# A minibinder for an AIG2-like domain, swap by swap

The target was a gamma-glutamylcyclotransferase AIG2-like domain-containing protein from Lentisphaeria.

Target sequence: MNALYAYFAYGSNLMPDRLLQRCPTAVPYAPAILPNYRLTERLYADVDFTPRAKVHGFVYLLRAQDVARLDRYEGYPRIYCRYTVDVILDDGTELPALIYEMTPKTKEIRNGLPYPEDYRKICREGANLHRIHNHFIRKRRRK

Starting binder: MVDDEEFYARHARIMRKVFMRRNPSPEQIRERIASLIELYQEVDPENPVHRRIVLAAIRYLKSRL

Co-folded model of the target and the binder:
């Protein structure tokens, strides 16, 4: 019994080229909001539970083997942990979706480390493609 | 809540952005369709939303051939 899994992307996996390379059978679904979290830079994209904040992202449908491939890419369970939360679609519908969040140890080690420039560009392009508003990608202006 | 035509129109725009931006060859499109057909056979029949999305993706890609 293999169900499809909704997966909420908020970092470089917003970029379809990257996601499809890792998850070849992924199907795009819809933009969504992860409530009560804030997008945080820790060398790569991460989220922190933050009441009243929100993270804009995009939902793909994945088969189980694509989730397994994502687990390997994300270094689950050592680098990122994975769990299901409700995200909110544009029509207000709540949808259970998988997210990856860095483990507490990884957050401690990588706290305060900005994105490398090439990673930032990929995240920005992915967000722009999906018309995701800038909240989590645009922490600052260029000098 | 959203009727079928509105849903498919929005989803088609998403599909165009995701799959067509790199100008895939007809062979690349056919390979993707084959993969989605395999996926469709695995979708839980009791999840009409997932079935609708996968079928919409297949139909969109076929229209690009």
């Amino acid at each position: 019994m293999n169900a499809l899994y909704a997966y909420f992307a908020y970092g470089s996996n917003l970029m379809p080229d990257r996601l499809l390379q890792r998850c070849p059978t992924a199907v795009p679904y819809a933009p969504a909001i992860l409530p009560n979290y804030r997008l945080t830079e820790r060398l790569y994209a991460d989220v922190d539970f933050t009441p009243r904040a929100k993270v804009h992202g995009f939902v793909y449908l994945l088969r189980a083997q694509d989730v397994a491939r994502l687990d390997r890419y994300e270094g689950y369970p050592r680098i990122y942990c994975r769990y299901t939360v409700d995200v909110i679609l544009d029509d207000g519908t709540e949808l259970p979706a998988l997210i990856y969040e860095m483990t507490p140890k990884t957050k401690e080690i990588r706290n305060g480390l900005p994105y490398p420039e090439d990673y930032r560009k990929i995240c920005r392009e992915g967000a722009n493609l999906h018309r995701i508003h800038n909240h989590f990608i645009r922490k600052r202006r260029r000098k | 809540m959203v009727d079928d035509e509105e849903f498919y129109a929005r989803h088609a725009r998403i599909m165009r952005k995701v799959f067509m931006r790199r100008n895939p060859s007809p062979e690349q499109i056919r390979e993707r369709i084959a993969s989605l057909i395999e996926l469709y056979q695995e979708v839980d029949p009791e999840n009409p939303v997932h079935r609708r999305i996968v079928l919409a993706a297949i139909r969109y890609l076929k229209s690009r051939l």

Every structure and outcome here came from prediction, and no affinity was measured.

## Helix 1 and its neighbours

Step 1, K17R+L36H, ranked higher than the starting design. On binder helix 1, lysine had rested against target L129. Arginine kept that contact, hydrogen-bonded to the L129 backbone and lay against target R131 despite their shared positive charge. On helix 2, histidine settled against target V27, which leucine had only grazed. Either swap could have supplied the gain, and both were carried forward in the new parent.

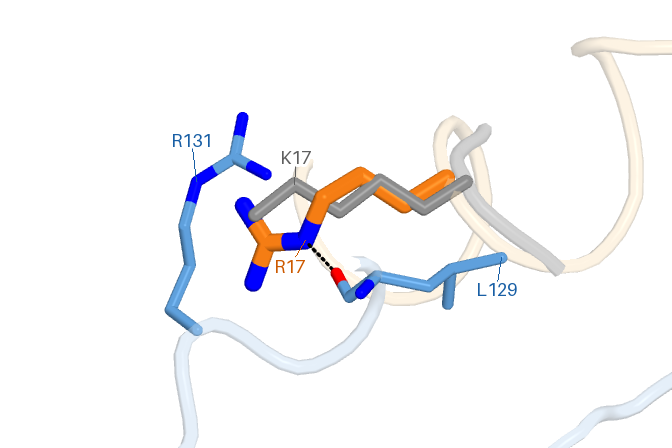
K17R beside target L129 and R131, with the old side chain gray, the new one orange and target residues blue. Throughout, dashed lines are the polar contacts of just the one model drawn; the description keeps to bonds found in a majority of the models.

Step 2 made R17M+H36S, and predicted binding was far weaker. The variant could not be placed reliably on the target, leaving only the parent's contacts to reason from. Methionine cannot donate arginine's side-chain hydrogen bond to target L129, and serine may have been too small to cover target V27.

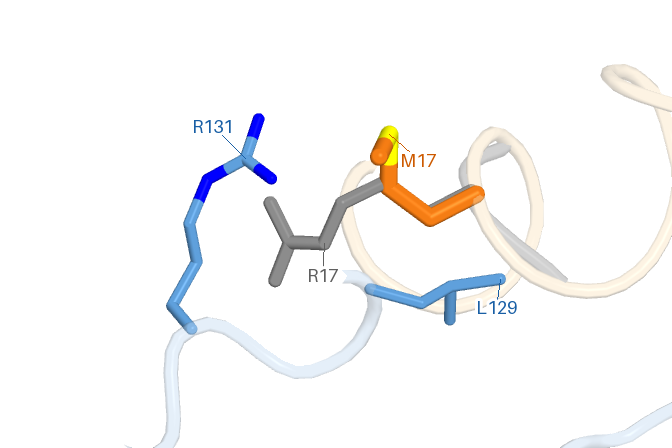
R17M laid onto the parent's pose, near target L129 and R131.

In step 3, I14L+V49L ranked far lower than the parent. On helix 1, I14 had touched both target P28 and F58, whereas leucine reached only F58. On helix 3, position 49 still met target Y29. Leucine and isoleucine are the same size but branch at different carbons, so shape at position 14 may have mattered.

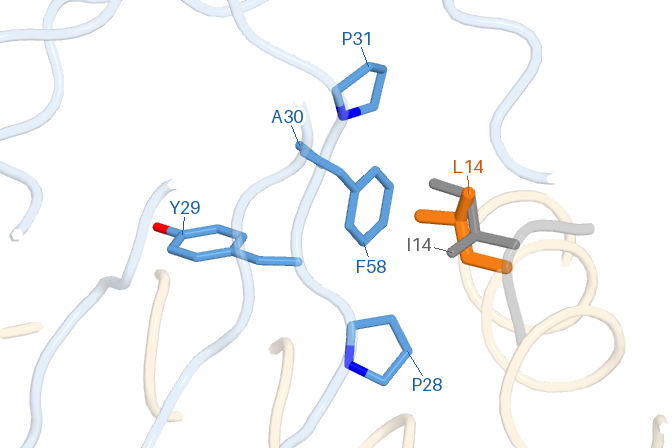
I14L near target P28, Y29 and F58.

Step 4, S35F+H50Y, was expected to enhance affinity. Serine on helix 2 had scarcely reached target T25, while phenylalanine covered both P24 and T25. On helix 3, tyrosine retained histidine's contacts with target L4 and L61 and added L95. Both larger rings plausibly buried more nonpolar surface, though their contributions could not be separated.

Elsewhere, binder R32 gained contact with target L20, binder H36 hydrogen-bonded to the backbone of target A26, and binder E38 formed a salt bridge with target R63. Binder V49 left target Y29. The parent now carried K17R+S35F+L36H+H50Y.

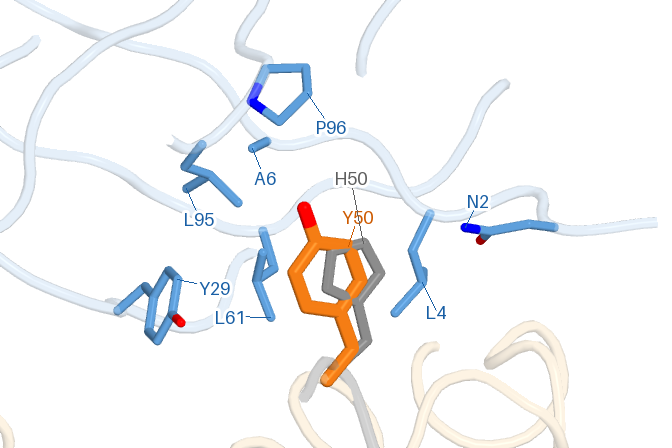
H50Y among target L4, L61 and L95.

With H11R+R22M in step 5, predicted binding became much weaker, and no dependable complex emerged. In the parent, H11 on helix 1 had hydrogen-bonded to the backbone of target P28 and leaned on Y29, while R22 in the following loop had paired with target D17. Methionine could not form that salt bridge, and the long arginine may have fitted poorly in place of a compact ring.

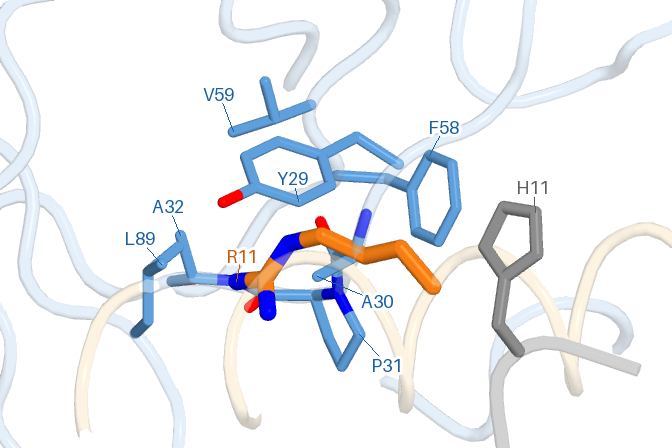
H11R laid onto the parent's pose, near target Y29, P31 and F58.

## The target strand from V27 to Y29

Step 6, I14L+L39A, ranked far lower. Binder L39 on helix 2 had touched target L4, T25, V27, L62 and R63, and alanine kept only R63. Leucine at binder position 14 again missed target P28. New contacts from binder V49 to target Y29 and binder V54 to target V27 apparently could not make up for the lost packing.

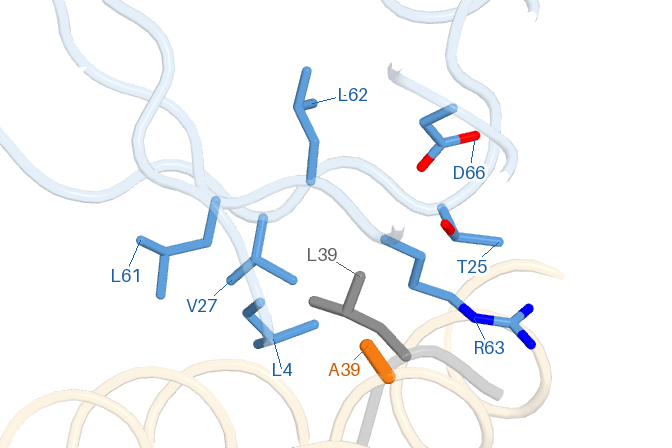
L39A among target L4, T25, V27, L62 and R63.

F7L+L39A, in step 7, was expected to reduce affinity sharply. Its binding geometry was uncertain. Besides shortening binder L39, it removed the helix 1 ring that had rested on target Y29. Thinning two separate nonpolar contacts at once may have left too little to hold the binder in place.

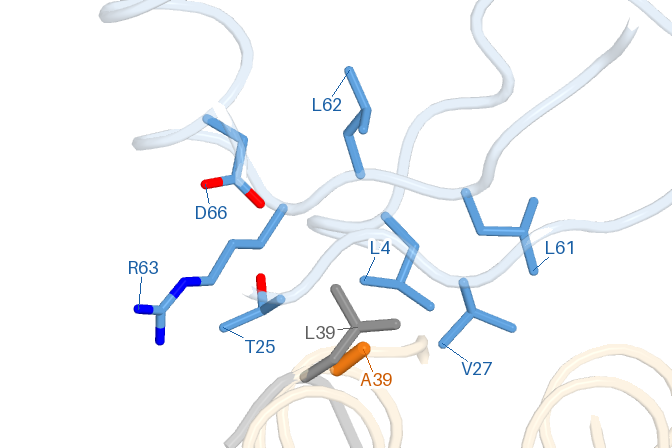
L39A laid onto the parent's pose, near target L4, V27 and R63.

Step 8 combined F7L+R10Q and gave far weaker predicted binding, with no trustworthy placement. Binder R10, also on helix 1, had made no lasting target contact, so suspicion fell on the loss of aromatic packing between binder F7 and target Y29. Neither swap was tested alone, however, and removing a charge can also affect a helix.

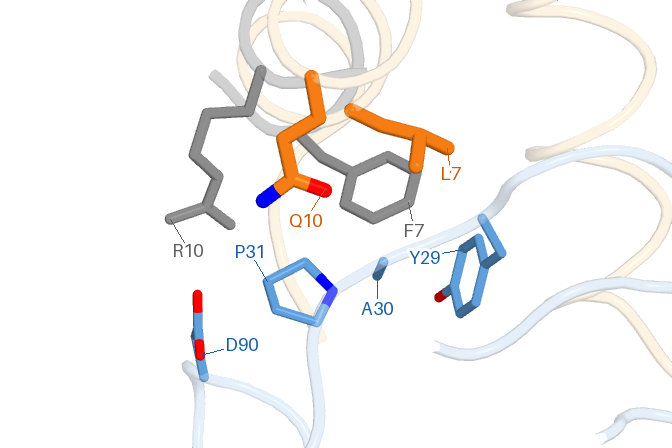
F7L+R10Q near target Y29, P31 and D90.

For V18S+R52K in step 9, the ranking was far lower and the complex unresolved. V18 on helix 1 had touched target P16 and P28, whereas R52 on helix 3 had no consistent partner. A small polar serine is a poor match for two nonpolar proline rings, making it a likelier cause than the charge-preserving lysine.

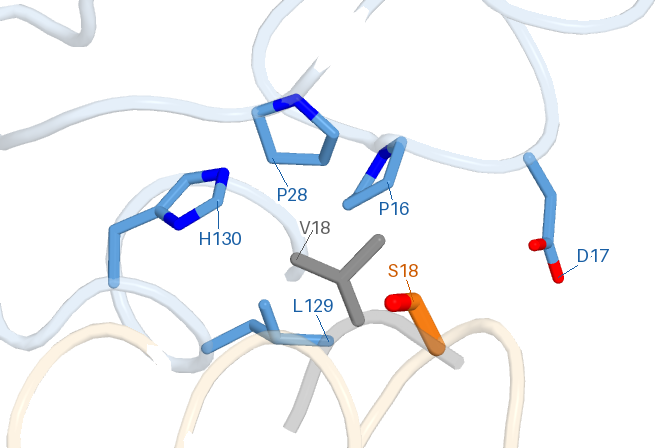
V18S beside target P16 and P28.

## Around target D17 and L129

Step 10, I14L+R22M, was expected to reduce affinity greatly. Methionine touched target D17 and L20 but gave up the salt bridge. This time binder L14 kept both target P28 and F58, so losing its P28 contact could not explain every I14L result. Instead, binder H11 and F19 lost their contacts with that proline, and binder R17 no longer lay against target R131, suggesting a shift of helix 1.

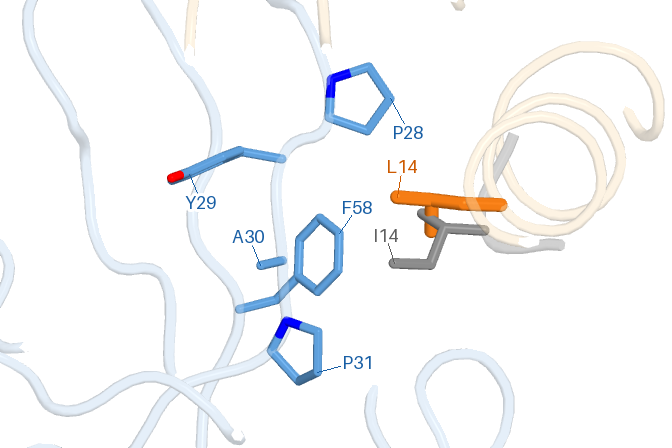
I14L with target P28, P31 and F58.

Predicted binding was also far weaker in step 11, with R10Q+R22M. Binder position 10 had no stable target contact before or after, and methionine again traded the salt bridge for packing against target D17 and L20. Binder R17, H36 and L39 lost contacts with target R131, A26 and T25, respectively. Every variant containing R22M fared badly, which suggested that the charge pair mattered, although that swap never appeared alone.

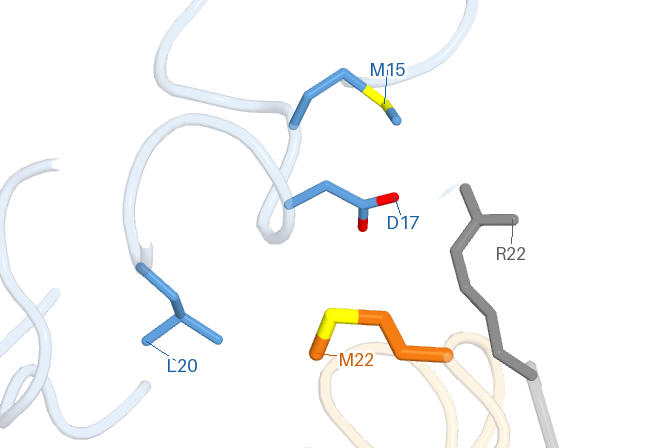
R22M beside target M15, D17 and L20.

Step 12, V2R+R21Y, left predicted binding about unchanged. On helix 1, tyrosine kept arginine's contact with target L129, added target M15 and P16, and hydrogen-bonded to target D17. Near the binder's N-terminus, position 2 lost a faint touch on target D91, and binder L39 separately lost target R63. The added contacts brought no clear net benefit, and the parent was retained.

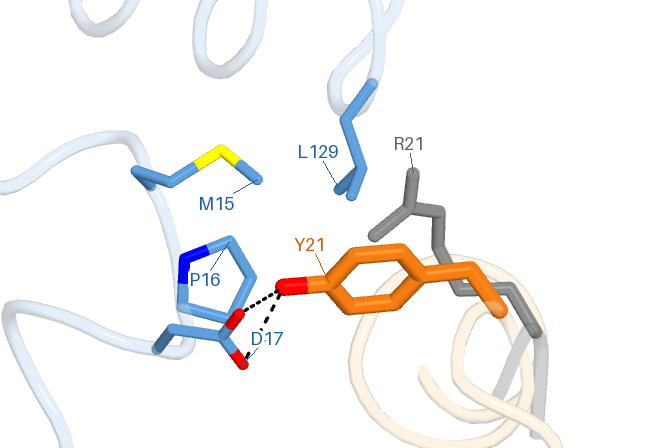
R21Y among target M15, P16, D17 and L129.

## Helices 2 and 3 against target L4, L61 and R63

In step 13, R17D+L39Y ranked far lower and could not be positioned with confidence. Aspartate is much shorter than arginine and cannot donate its hydrogen bond to the backbone of target L129. Tyrosine may have crowded the space leucine had filled between target L4, V27 and R63. Offering an opposite charge to target R131 did not rescue the pair.

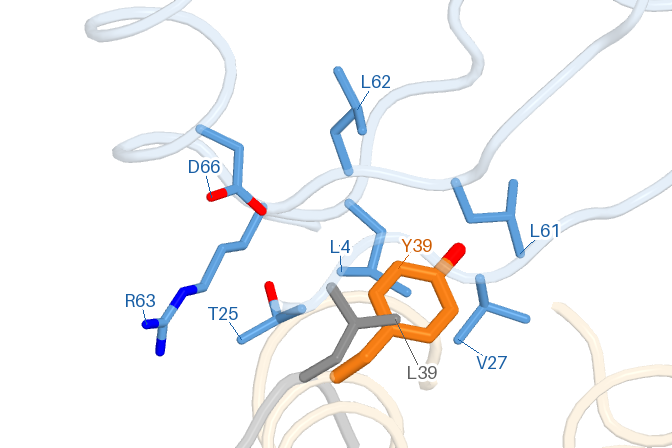
L39Y laid onto the parent's pose, among target L4, V27 and R63.

Step 14 introduced F19M+I53A, and predicted binding was much weaker, without a credible bound structure. F19 on helix 1 had covered target L20 and P28, while I53 on helix 3 had met target Y29 and L61. A flexible chain in place of a ring and a methyl group in place of a branched side chain probably filled these nonpolar sites less well.

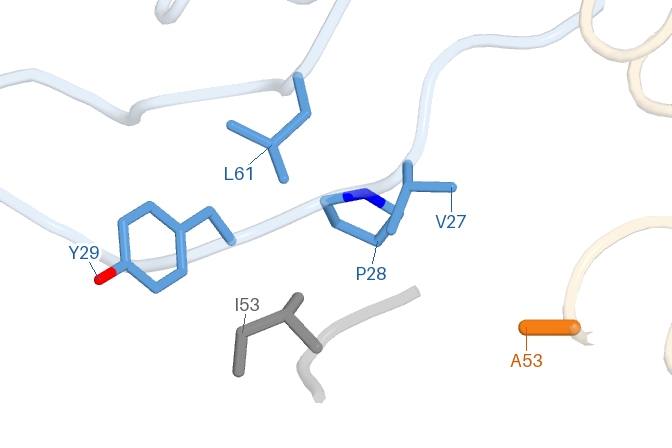
I53A laid onto the parent's pose, near target Y29 and L61.

L39Q+E42Q, both on helix 2, was expected to reduce affinity substantially in step 15. Binder Q39 hydrogen-bonded to the backbone of target T25 and still touched R63, but lost L4, V27 and L62. Binder Q42 made a hydrogen bond to target R63 in place of a salt bridge. Binder F35 also lost target P24, and binder H36 lost target A26 and V27. The new hydrogen bonds seemed poor compensation, perhaps because polar groups must give up water to form them.

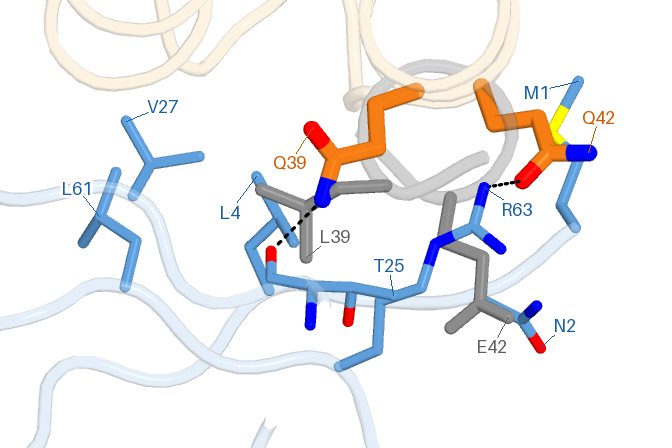
L39Q+E42Q near target L4, T25, V27 and R63.

Step 16, E42W+N47Q, ranked lower. Tryptophan lay against target N2 and R63 but could not keep the salt bridge. In the binder loop, where N47 had lacked a regular partner, glutamine reached target A3 and L4 and hydrogen-bonded to the L4 backbone. Binder D44 also formed a backbone hydrogen bond with target N2. These gains were apparently outweighed by the missing charge pair, or by contacts lost from binder H11, R32 and F35 to target P28, L20 and P24, respectively.

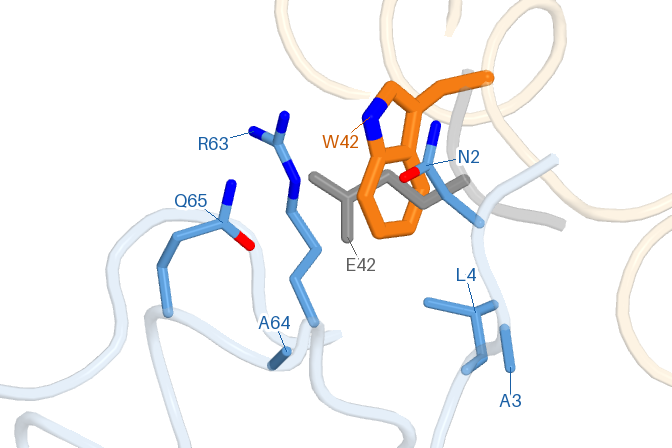
E42W beside target N2 and R63.

After F35W+I53T in step 17, predicted binding was far weaker and the arrangement of the complex unclear. Tryptophan may have been too bulky for phenylalanine's place on target P24 and T25. Alternatively, the smaller, more polar threonine may have covered target Y29 and L61 poorly, as suspected for alanine in step 14.

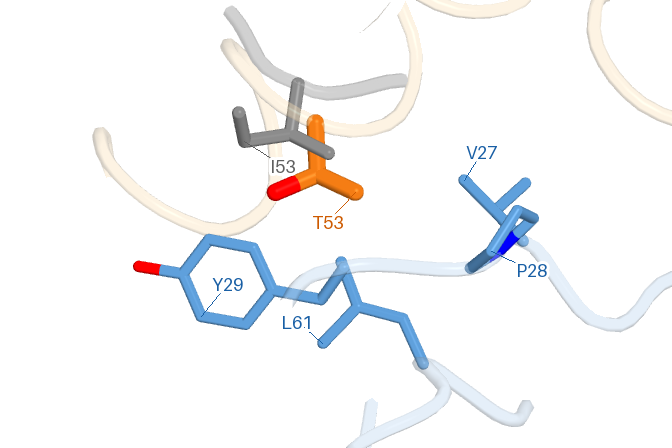
I53T laid onto the parent's pose, near target Y29 and L61.

Step 18, H36M+Y50M, ranked far lower and yielded no reliable complex. Methionine could not reproduce histidine's hydrogen bond to the backbone of target A26, and it lacked the flat ring that tyrosine had presented to target L4, L61 and L95. Either loss could have been responsible.

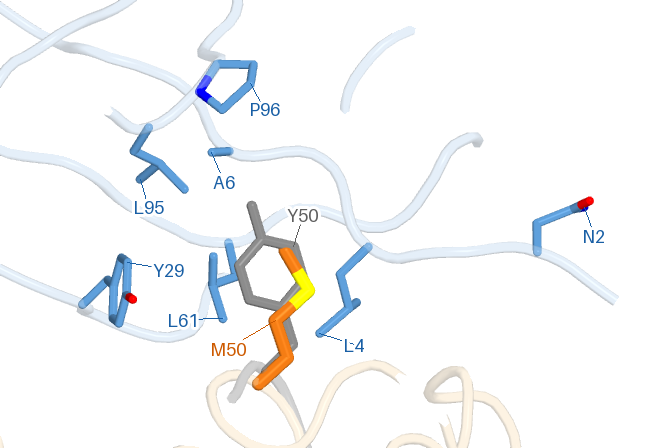
Y50M among target L4, L61 and L95.

H36L+A56R, in step 19, was expected to reduce affinity severely, and its placement was uncertain. Restoring the original leucine removed the side chain that had hydrogen-bonded to target A26. On helix 3, A56 had made no persistent target contact, but a large charged replacement could have disturbed the binder's own packing, so the result did not isolate histidine's value.

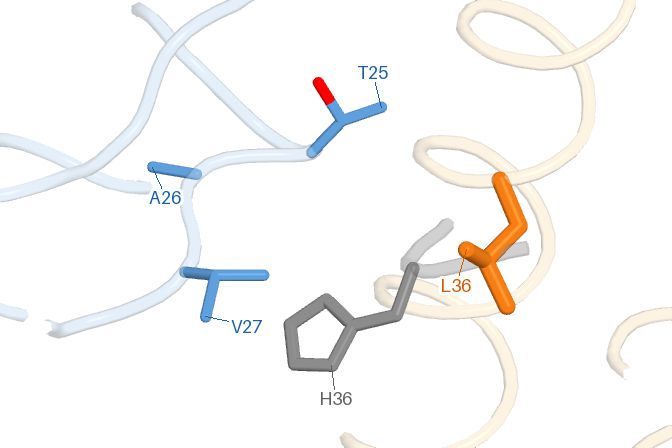
H36L laid onto the parent's pose, beside target T25, A26 and V27.

## The interface as a whole

The best design was the parent from step 4, carrying K17R+S35F+L36H+H50Y. It ranked far higher than the start, and its interface was predicted with confidence.

Final binder: MVDDEEFYARHARIMRRVFMRRNPSPEQIRERIAFHIELYQEVDPENPVYRRIVLAAIRYLKSRL

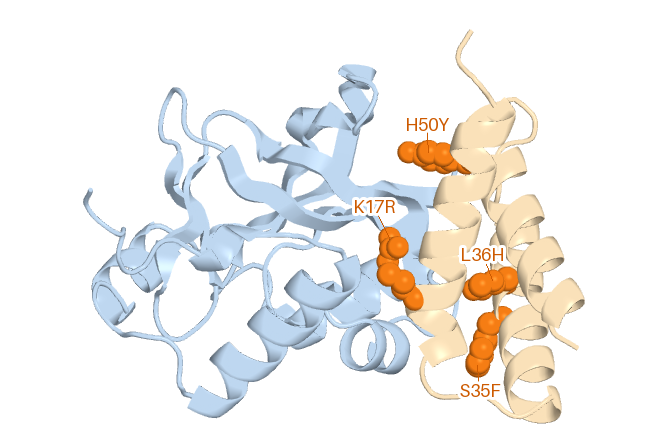
The whole final complex, with the target pale blue, the binder pale orange and side chains that differ from the start as orange spheres.

Because swaps always came in pairs, preferences at single positions remained inferences. The predictions favored close-fitting nonpolar side chains along the target strand from V27 to Y29 and its surroundings. These were aromatic F7 and F19 and branched I14 and V18 on binder helix 1, leucine at 39 on helix 2, and isoleucine at 53 on helix 3. Binder F35 and Y50 extended that cover with rings over target P24 and T25 and over target L4, L61 and L95.

Around this packing, they favored side chains able to hydrogen-bond to the target backbone: binder H11, R17 and H36 reached target P28, L129 and A26, respectively. They also favored opposite charges, with binder R22 facing target D17 and binder E38 and E42 facing target R63.

The changes to avoid, judging by predicted binding, were shrinking the nonpolar residues or making them polar, neutralizing the salt bridges, and placing bulkier rings at binder positions 35 or 39. Even the conservative I14L appeared only in variants that ranked far lower, and extra contacts at the edge of the site did not ensure stronger predicted binding.